Antibody Fv substitutions against an Enterococcus DUF961 protein

The target is a DUF961 domain-containing protein from Enterococcus.

Target sequence: MDYLKLKPKETFGTLSFVGKPIKGAEYMQGSGQDRKHVGNYVRMLSSRQAETLEFIVDPRINLSEFKFGDVVTIEDVKAEPMVEATRNGAIKGWRLFVQSIKKGNA

Starting Fv, numbered sequentially along each chain: VH: QVQLVQSGAEVKKPGASVKVSCKASGYTITKHFTNWMRQAPGQGLEWMGWIYPPIGAIKYADKFQGRVTFTLDTSISTAYMELSRLRSDDTAVYYCARLDSDLAAFDYWGQGTLVTVSS VL: DVVMTQSPLSLPVTLGQPASISCRSSQSFDDYDFDVYLHWYLQKPGQSPQLLIYKISNRFSGVPDRFSGSGSGTDFTLKISRVEAEDVGVYYCMQLNDLPYTFGQGTKLEIK

Predicted starting complex, target first:
């Protein structure tokens, strides 16, 4: 799968944990019996964008340890384009995969 | 004890600005969201936005974008909300509130500041 | 925006009787494996709002056990098992799941 590696601080500034989305909390890949639980959605507040963004984290990460507003640092951010399955393959947005998430200092 | 004490009532003319203060005691204001709400007479509560020092972020509700400014004076543990180009429908009681990280809820509120906008 | 709709908007209750307030969201909260930030506040006459119930069903410190919250999906309920005179005021549900944060219209509880 093709993806872009992002520099977290330049792209998002400082991040805060603000919870999971109401729908689509589990990110699944594959089809039929080959579907796999690849990650979990989390919501983080970006200081640079002043908006809540959705990230996909490793499903083994224990998100119950995070509290609303916790300052977090992320590493190895990969952006995967969400393309339309139409003739032009236009990019509709990005899925943001994160390999590590830790509580940080403000 | 956690306490939020707001400035006194204000009477303003249309087109003016108002600046409401919210002095925090019993906690570190720079470690919490400070939220602002308002309540027009006989009406419900409306969220105006927040300031969050730990990440240096401010969010304004779209309705107030361009007219409201949140600031913080950490030396006196005081948050400020300034609303400009006042209209008569800005007449309301304005509240500050702390968001608690464990509860993810507004656990303490200021006493409210009545702002009256009249010709 | 998530719209929070309360019913009833006016609730006259006989002292000592139960009361129930409904709050409905325009978007479902069902698919959370984690906390749902759905809260209840009471604004007594002439006072600031005060937190009663946080995260659907948890009583805030000092809140009597006659208050309880429940619900899931789009439908949430605040119950008072036995209304007392001090319970008079306007009750608001509120969500903190999505920006902008939104309140219900309020339910005015009165003793008749």

All structures and binding changes here are computer predictions rather than measurements.

The first variant, VH p.Phe33Arg/p.Asp102Leu with VL p.Tyr32Leu/p.Tyr101Gly, ranks far lower than the start. Originally, VH Phe33 rests against target Leu45 and Phe68, and VH Asp102 forms a salt bridge with target Lys67. VL Tyr32 meets target Pro21 and Ile22, while VL Tyr101 grazes target Phe68. The variant cannot be placed reliably, but putting a charge on a hydrophobic patch and removing an ion pair are plausible costs.

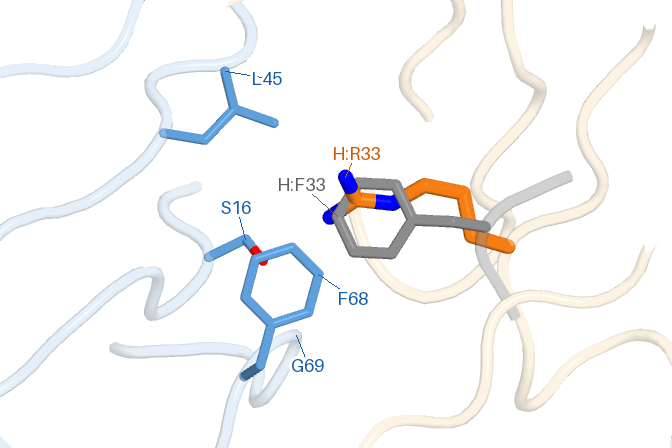
VH p.Phe33Arg, with the old side chain gray, the new one orange, and target Ser16, Leu45, Phe68 and Gly69 blue. Here and below, any dashes link polar atoms that lie close in one sampled model; only those that persist from model to model count as bonds in the text.

VH p.Pro54Asn with VL p.Tyr32Asp/p.Leu99Tyr is a poorer predicted binder than the start. VH Pro54 only brushes target Val71 and Ala106, as VL Leu99 does target Thr52, so VL Tyr32 has the most packing to lose. With no dependable model of the new complex, the cause stays unclear.

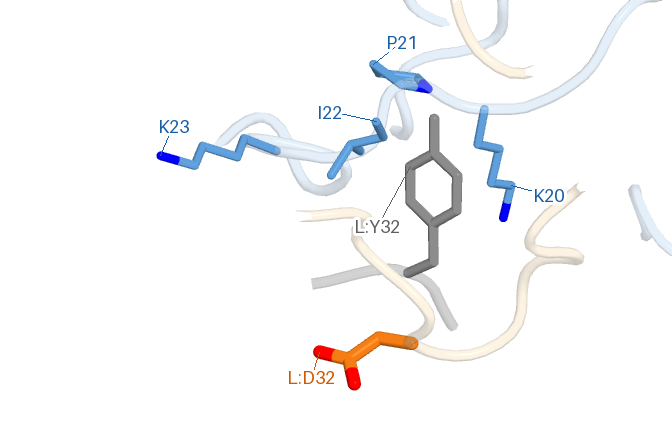
VL p.Tyr32Asp, overlaid on the earlier pose, beside target Lys20, Pro21, Ile22 and Lys23.

The calculation strongly disfavors VH p.Tyr52Phe/p.Ile55Trp with VL p.Tyr37Phe. In the starting design, VH Tyr52 hydrogen-bonds to the backbone of target Gly69, VH Ile55 fits among target Thr14, Ser16, Leu45 and Ser47, and VL Tyr37 contacts target Phe68. The new pose is uncertain, though phenylalanine lacks tyrosine's hydrogen-bonding hydroxyl and tryptophan may overfill the isoleucine site.

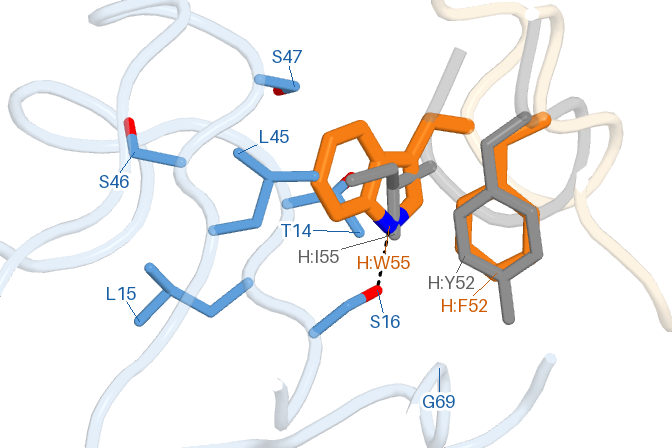
VH p.Tyr52Phe/p.Ile55Trp with target Thr14, Ser16, Leu45, Ser47 and Gly69.

VL p.Phe29Tyr ranks higher and becomes the working design. Neither ring at this CDR-L1 position keeps a steady contact with the target, but nearby VL Tyr32 gains a hydrogen bond to target Arg43. The added hydroxyl may act indirectly, by changing how the loop sits.

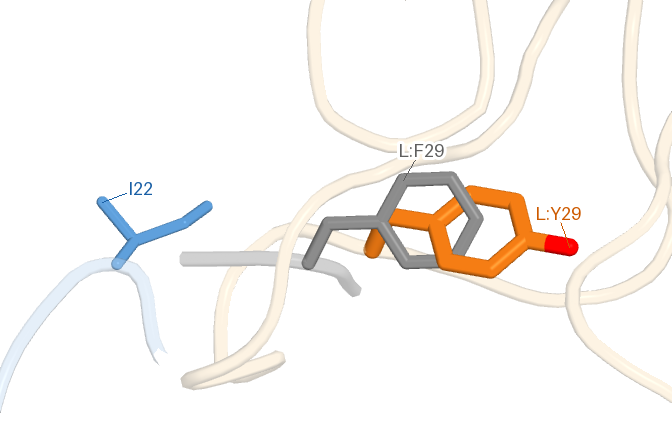
VL p.Phe29Tyr with target Ile22.

VH p.Lys31Tyr/p.Ile58Tyr/p.Asp102Lys with VL p.Phe34Ser is inferior to the working design by the score. The two new tyrosines, like the residues they replace, make little or no contact. VH Lys102 loses the salt bridge and puts a like charge near target Lys67, a likely penalty. VL Phe34 lies across target Gly19 to Pro21, Ala25 and Tyr41 to Arg43, whereas serine hydrogen-bonds to the target Pro21 backbone and touches Ile22. Neighboring CDR-L1 contacts also rearrange, so the charge reversal cannot be singled out.

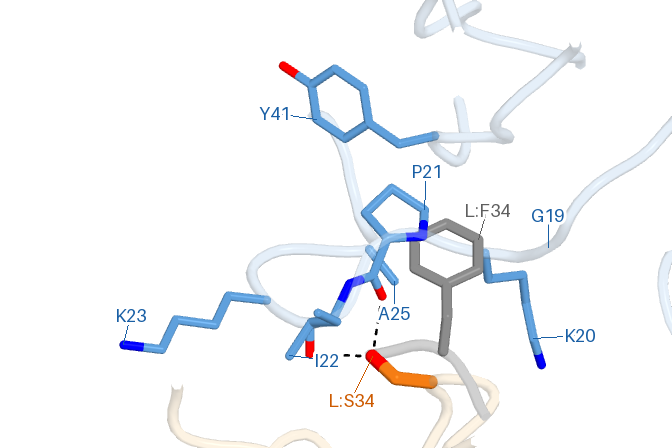
VL p.Phe34Ser with target Gly19 to Lys23, Ala25 and Tyr41.

On its own, VL p.Phe34Gly is predicted to be harmless, ranking about the same, and is not kept. Glycine gives up the ring's broad packing. Also lost are the VL Tyr32 bond to target Arg43, the VL Asp33 backbone bond to target Ile22 and the VH Ile55 contact with target Val71. In exchange, VL Tyr29 reaches target Ile22, and VL Asp35 meets target Gly19 and bonds to the Lys20 backbone. The two arrangements appear to be worth about as much as each other.

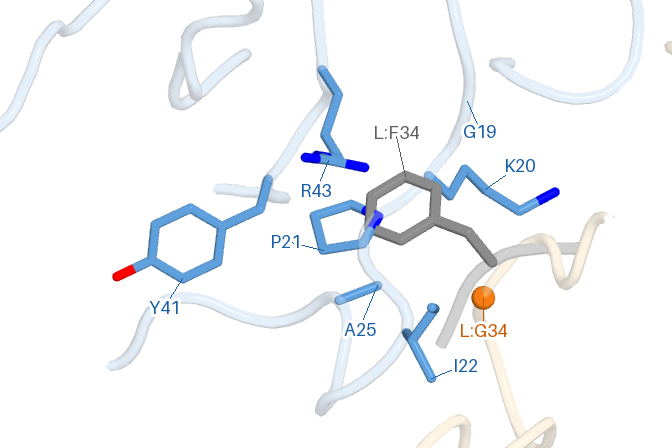
VL p.Phe34Gly with target Gly19 to Ile22, Ala25, Tyr41 and Arg43.

Combining VH p.Tyr52Asn with VL p.Phe34Gly/p.Leu96Ile gives a much poorer predicted binder, with no trustworthy pose. Since the glycine is tolerated alone, suspicion falls on the other substitutions. Asparagine may be too short to reach target Gly69 as VH Tyr52 does, and VL Ile96 changes the shape of a side chain that lies against target Phe68.

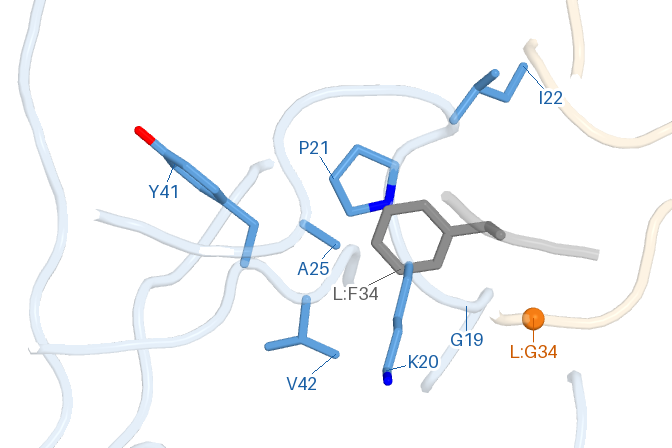
VL p.Phe34Gly with target Gly19 to Ile22, Ala25, Tyr41 and Val42.

The single substitution VL p.Phe34Tyr ranks lower. Tyrosine keeps the contacts with target Gly19 and Tyr41 to Arg43 and adds a hydrogen bond to target Glu54, but no longer packs against target Lys20, Pro21 or Ala25. The new bond apparently fails to pay for accommodating a larger, more polar side chain.

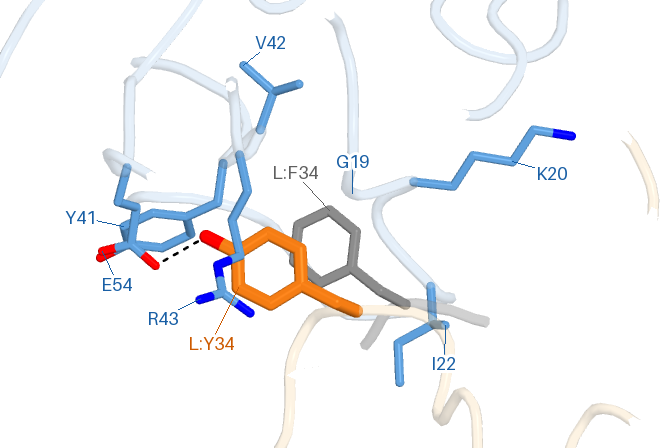
VL p.Phe34Tyr with target Gly19, Lys20, Tyr41 to Arg43 and Glu54.

VH p.Trp50Leu/p.Ala104Phe with VL p.Asp33Phe/p.Leu99Thr is predicted to be very harmful. In the working design, VH Trp50 covers target Leu45 and the small VH Ala104 abuts target Phe68. VL Asp33 lies along target Ile22, Lys23 and Ala25, while VL Leu99 is peripheral. No reliable complex emerges, so lost packing at target Leu45 and crowding by the new rings are only guesses.

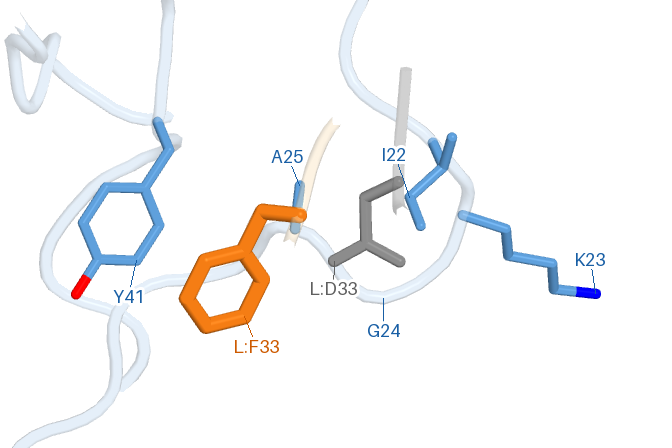
VL p.Asp33Phe with target Ile22 to Ala25 and Tyr41.

VH p.Ala57Leu/p.Leu99Ile with VL p.Phe34Gly/p.Leu96Ile is favored by the calculation, and all four substitutions enter the working design. In CDR-H2, VH Ala57 touches only target Ser47, whereas leucine also reaches target Leu45 and Ala50. Both new isoleucines keep the packing against target Phe68. VL Gly34 brings much the same exchange of contacts as before, and VL Gln27 now joins VL Tyr29 on target Ile22. The added hydrophobic contact from VH Leu57 is a reasonable explanation, though it is not isolated. Both VL substitutions also accompanied VH p.Tyr52Asn, making that asparagine the likelier cause of the earlier drop.

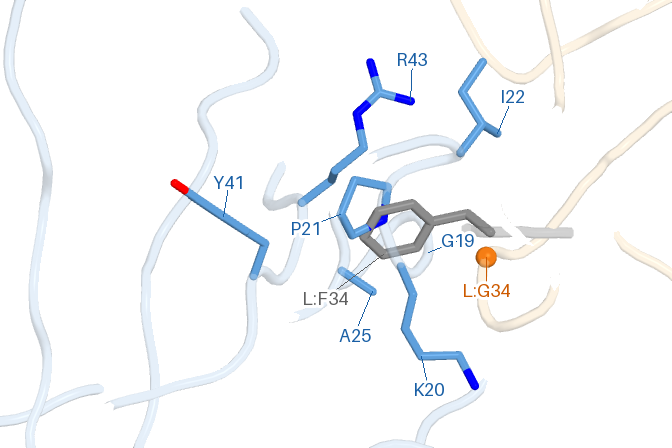
VL p.Phe34Gly beside target Gly19 to Ile22, Ala25, Tyr41 and Arg43.

VH p.Lys59Trp with VL p.Asp31Ile/p.Tyr37Thr/p.Leu99Ala ranks far below the new working design. VH Trp59 loses the lysine's hydrogen bond to the target Ala50 backbone. VL Asp31 bonds to the backbone of target Ile22 and Ala25, and VL Tyr37 spans target Gly19 and Phe68, but neither replacement holds a steady contact, nor does VL Ala99. VL Asp35 also lets go of target Gly19 and Lys20. This loosening of CDR-L1 probably outweighs a new bond from VH Tyr52 to target Ser16.

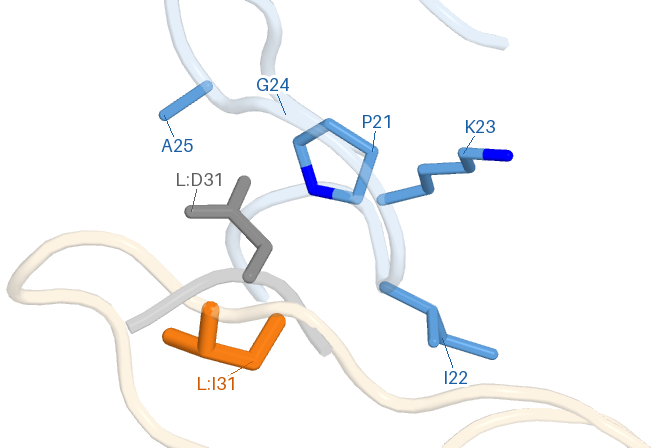
VL p.Asp31Ile with target Pro21 to Ala25.

With VH p.His32Tyr and VL p.Asp30Glu/p.Asp98Glu, the ranking is essentially unchanged, and the working design stays. VH position 32 has no steady contact either way, VL Glu30 still only skims target Ile22, and VL Glu98 preserves the salt bridge to target Arg43. That pairing seems to accept either length of acid. VH Leu57 slips off target Ser47 without an evident net cost.

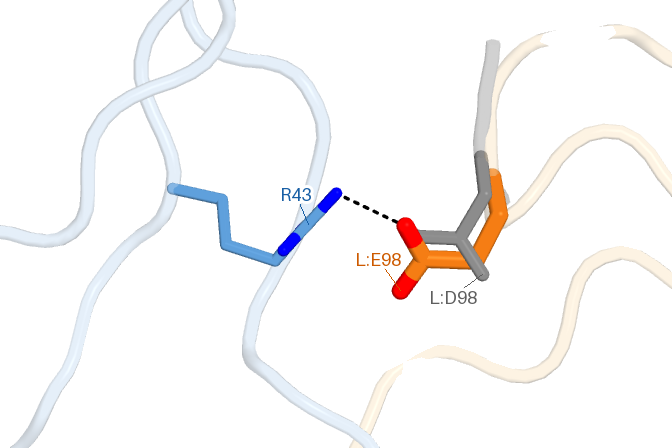
VL p.Asp98Glu with target Arg43.

VH p.Tyr52Pro with VL p.Ser28Asn/p.Gly34Val/p.Asp98Ser is markedly inferior by the score. VH Pro52 loses the hold on target Gly69, VL Ser98 loses the salt bridge to target Arg43, and VL Asn28 drops a faint contact with target Ile22. VL Val34 does reach target Val42 and Arg43, but the pose shifts, breaking CDR-H2 contacts with target Ser47 and Ala50. Removing polar anchors from both chains at once may explain the movement.

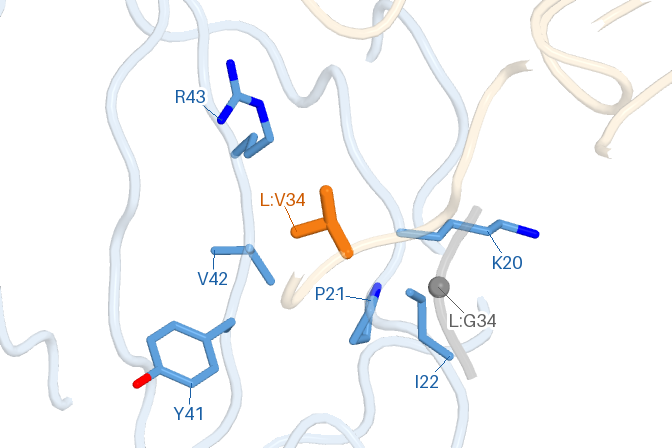
VL p.Gly34Val with target Lys20 to Ile22 and Tyr41 to Arg43.

VH p.Phe33Met/p.Leu57Ile/p.Ser101Lys with VL p.Tyr101Val is a far poorer predicted binder. Each replaced residue touches target Leu45 or Phe68, VL Tyr101 only lightly, and VH Ser101 hydrogen-bonds to the target Phe68 backbone. A long lysine may not fit there, and methionine lacks the flat face of VH Phe33, but the variant's placement is too uncertain to confirm either idea.

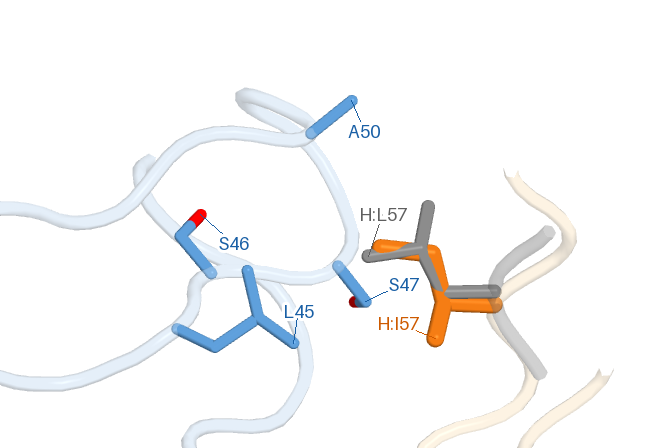
VH p.Leu57Ile with target Leu45, Ser46, Ser47 and Ala50.

VL p.Asp30Glu/p.Tyr32Asp/p.Asp98Glu is predicted to be helpful and is carried forward. Where VL Asp30 only skims target Ile22, the glutamate makes a backbone-to-backbone hydrogen bond with it and rests against target Lys23. VL Glu98 keeps its salt bridge. Both glutamates appeared in a neutral variant, which points to VL p.Tyr32Asp, alone or together with them. Neither residue at VL position 32 steadily contacts the target in this background, so an effect on loop shape or charge is plausible. The same substitution was part of a lower-ranking variant of the starting design, so its context may matter.

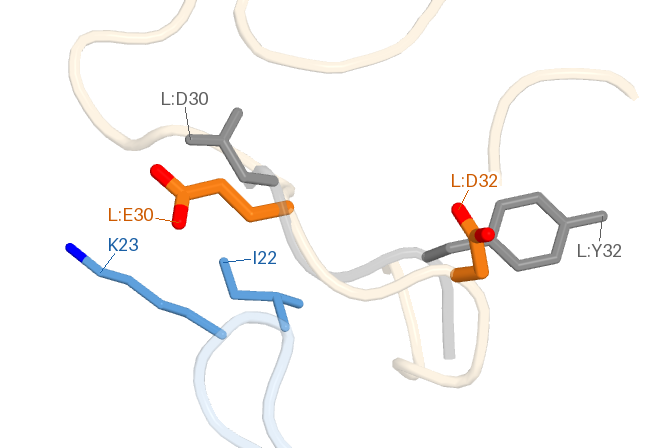
VL p.Asp30Glu/p.Tyr32Asp with target Ile22 and Lys23.

This variant is the best overall, ranking far above the start with a confidently predicted interface. It carries VH p.Ala57Leu/p.Leu99Ile and VL p.Phe29Tyr/p.Asp30Glu/p.Tyr32Asp/p.Phe34Gly/p.Leu96Ile/p.Asp98Glu.

Final sequence: VH: QVQLVQSGAEVKKPGASVKVSCKASGYTITKHFTNWMRQAPGQGLEWMGWIYPPIGLIKYADKFQGRVTFTLDTSISTAYMELSRLRSDDTAVYYCARIDSDLAAFDYWGQGTLVTVSS VL: DVVMTQSPLSLPVTLGQPASISCRSSQSYEDDDGDVYLHWYLQKPGQSPQLLIYKISNRFSGVPDRFSGSGSGTDFTLKISRVEAEDVGVYYCMQINELPYTFGQGTKLEIK

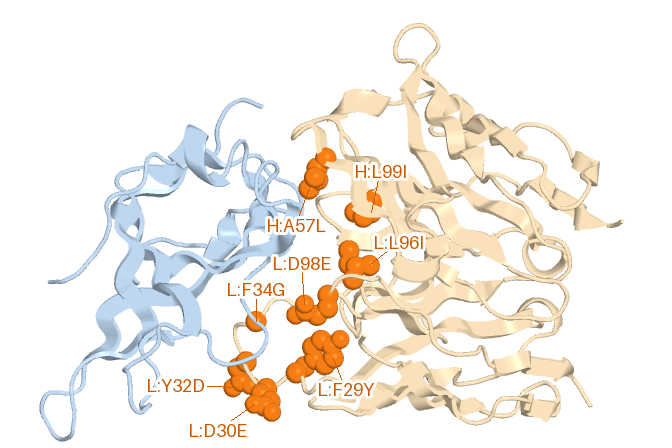
The final complex, with the target pale blue, the binder pale orange and side chains that differ from the start as orange spheres.

The predictions favor a binder that surrounds target Leu45 and Phe68 with hydrophobic side chains: aromatics at VH 33, VH 50 and VL 37, leucine or isoleucine at VH 55, VH 57, VH 99 and VL 96, and a small alanine at VH 104. Around that core, they favor keeping VH Tyr52, Lys59 and Ser101 for hydrogen bonds to the target backbone, and acids at VH 102 and VL 98 opposite target Lys67 and Arg43. Along target Gly19 to Ala25, they prefer an acidic CDR-L1 that makes backbone hydrogen bonds, with VL Tyr29 against target Ile22 and glycine tolerated at VL 34.

Tyrosine at VL 34 is the one substitution disfavored in isolation. The other warnings come from combined substitutions and are less certain: the predictions argue against replacing VH Tyr52, removing either salt bridge, stripping away VL Asp31 and Tyr37, or putting charge or extra bulk beside target Phe68.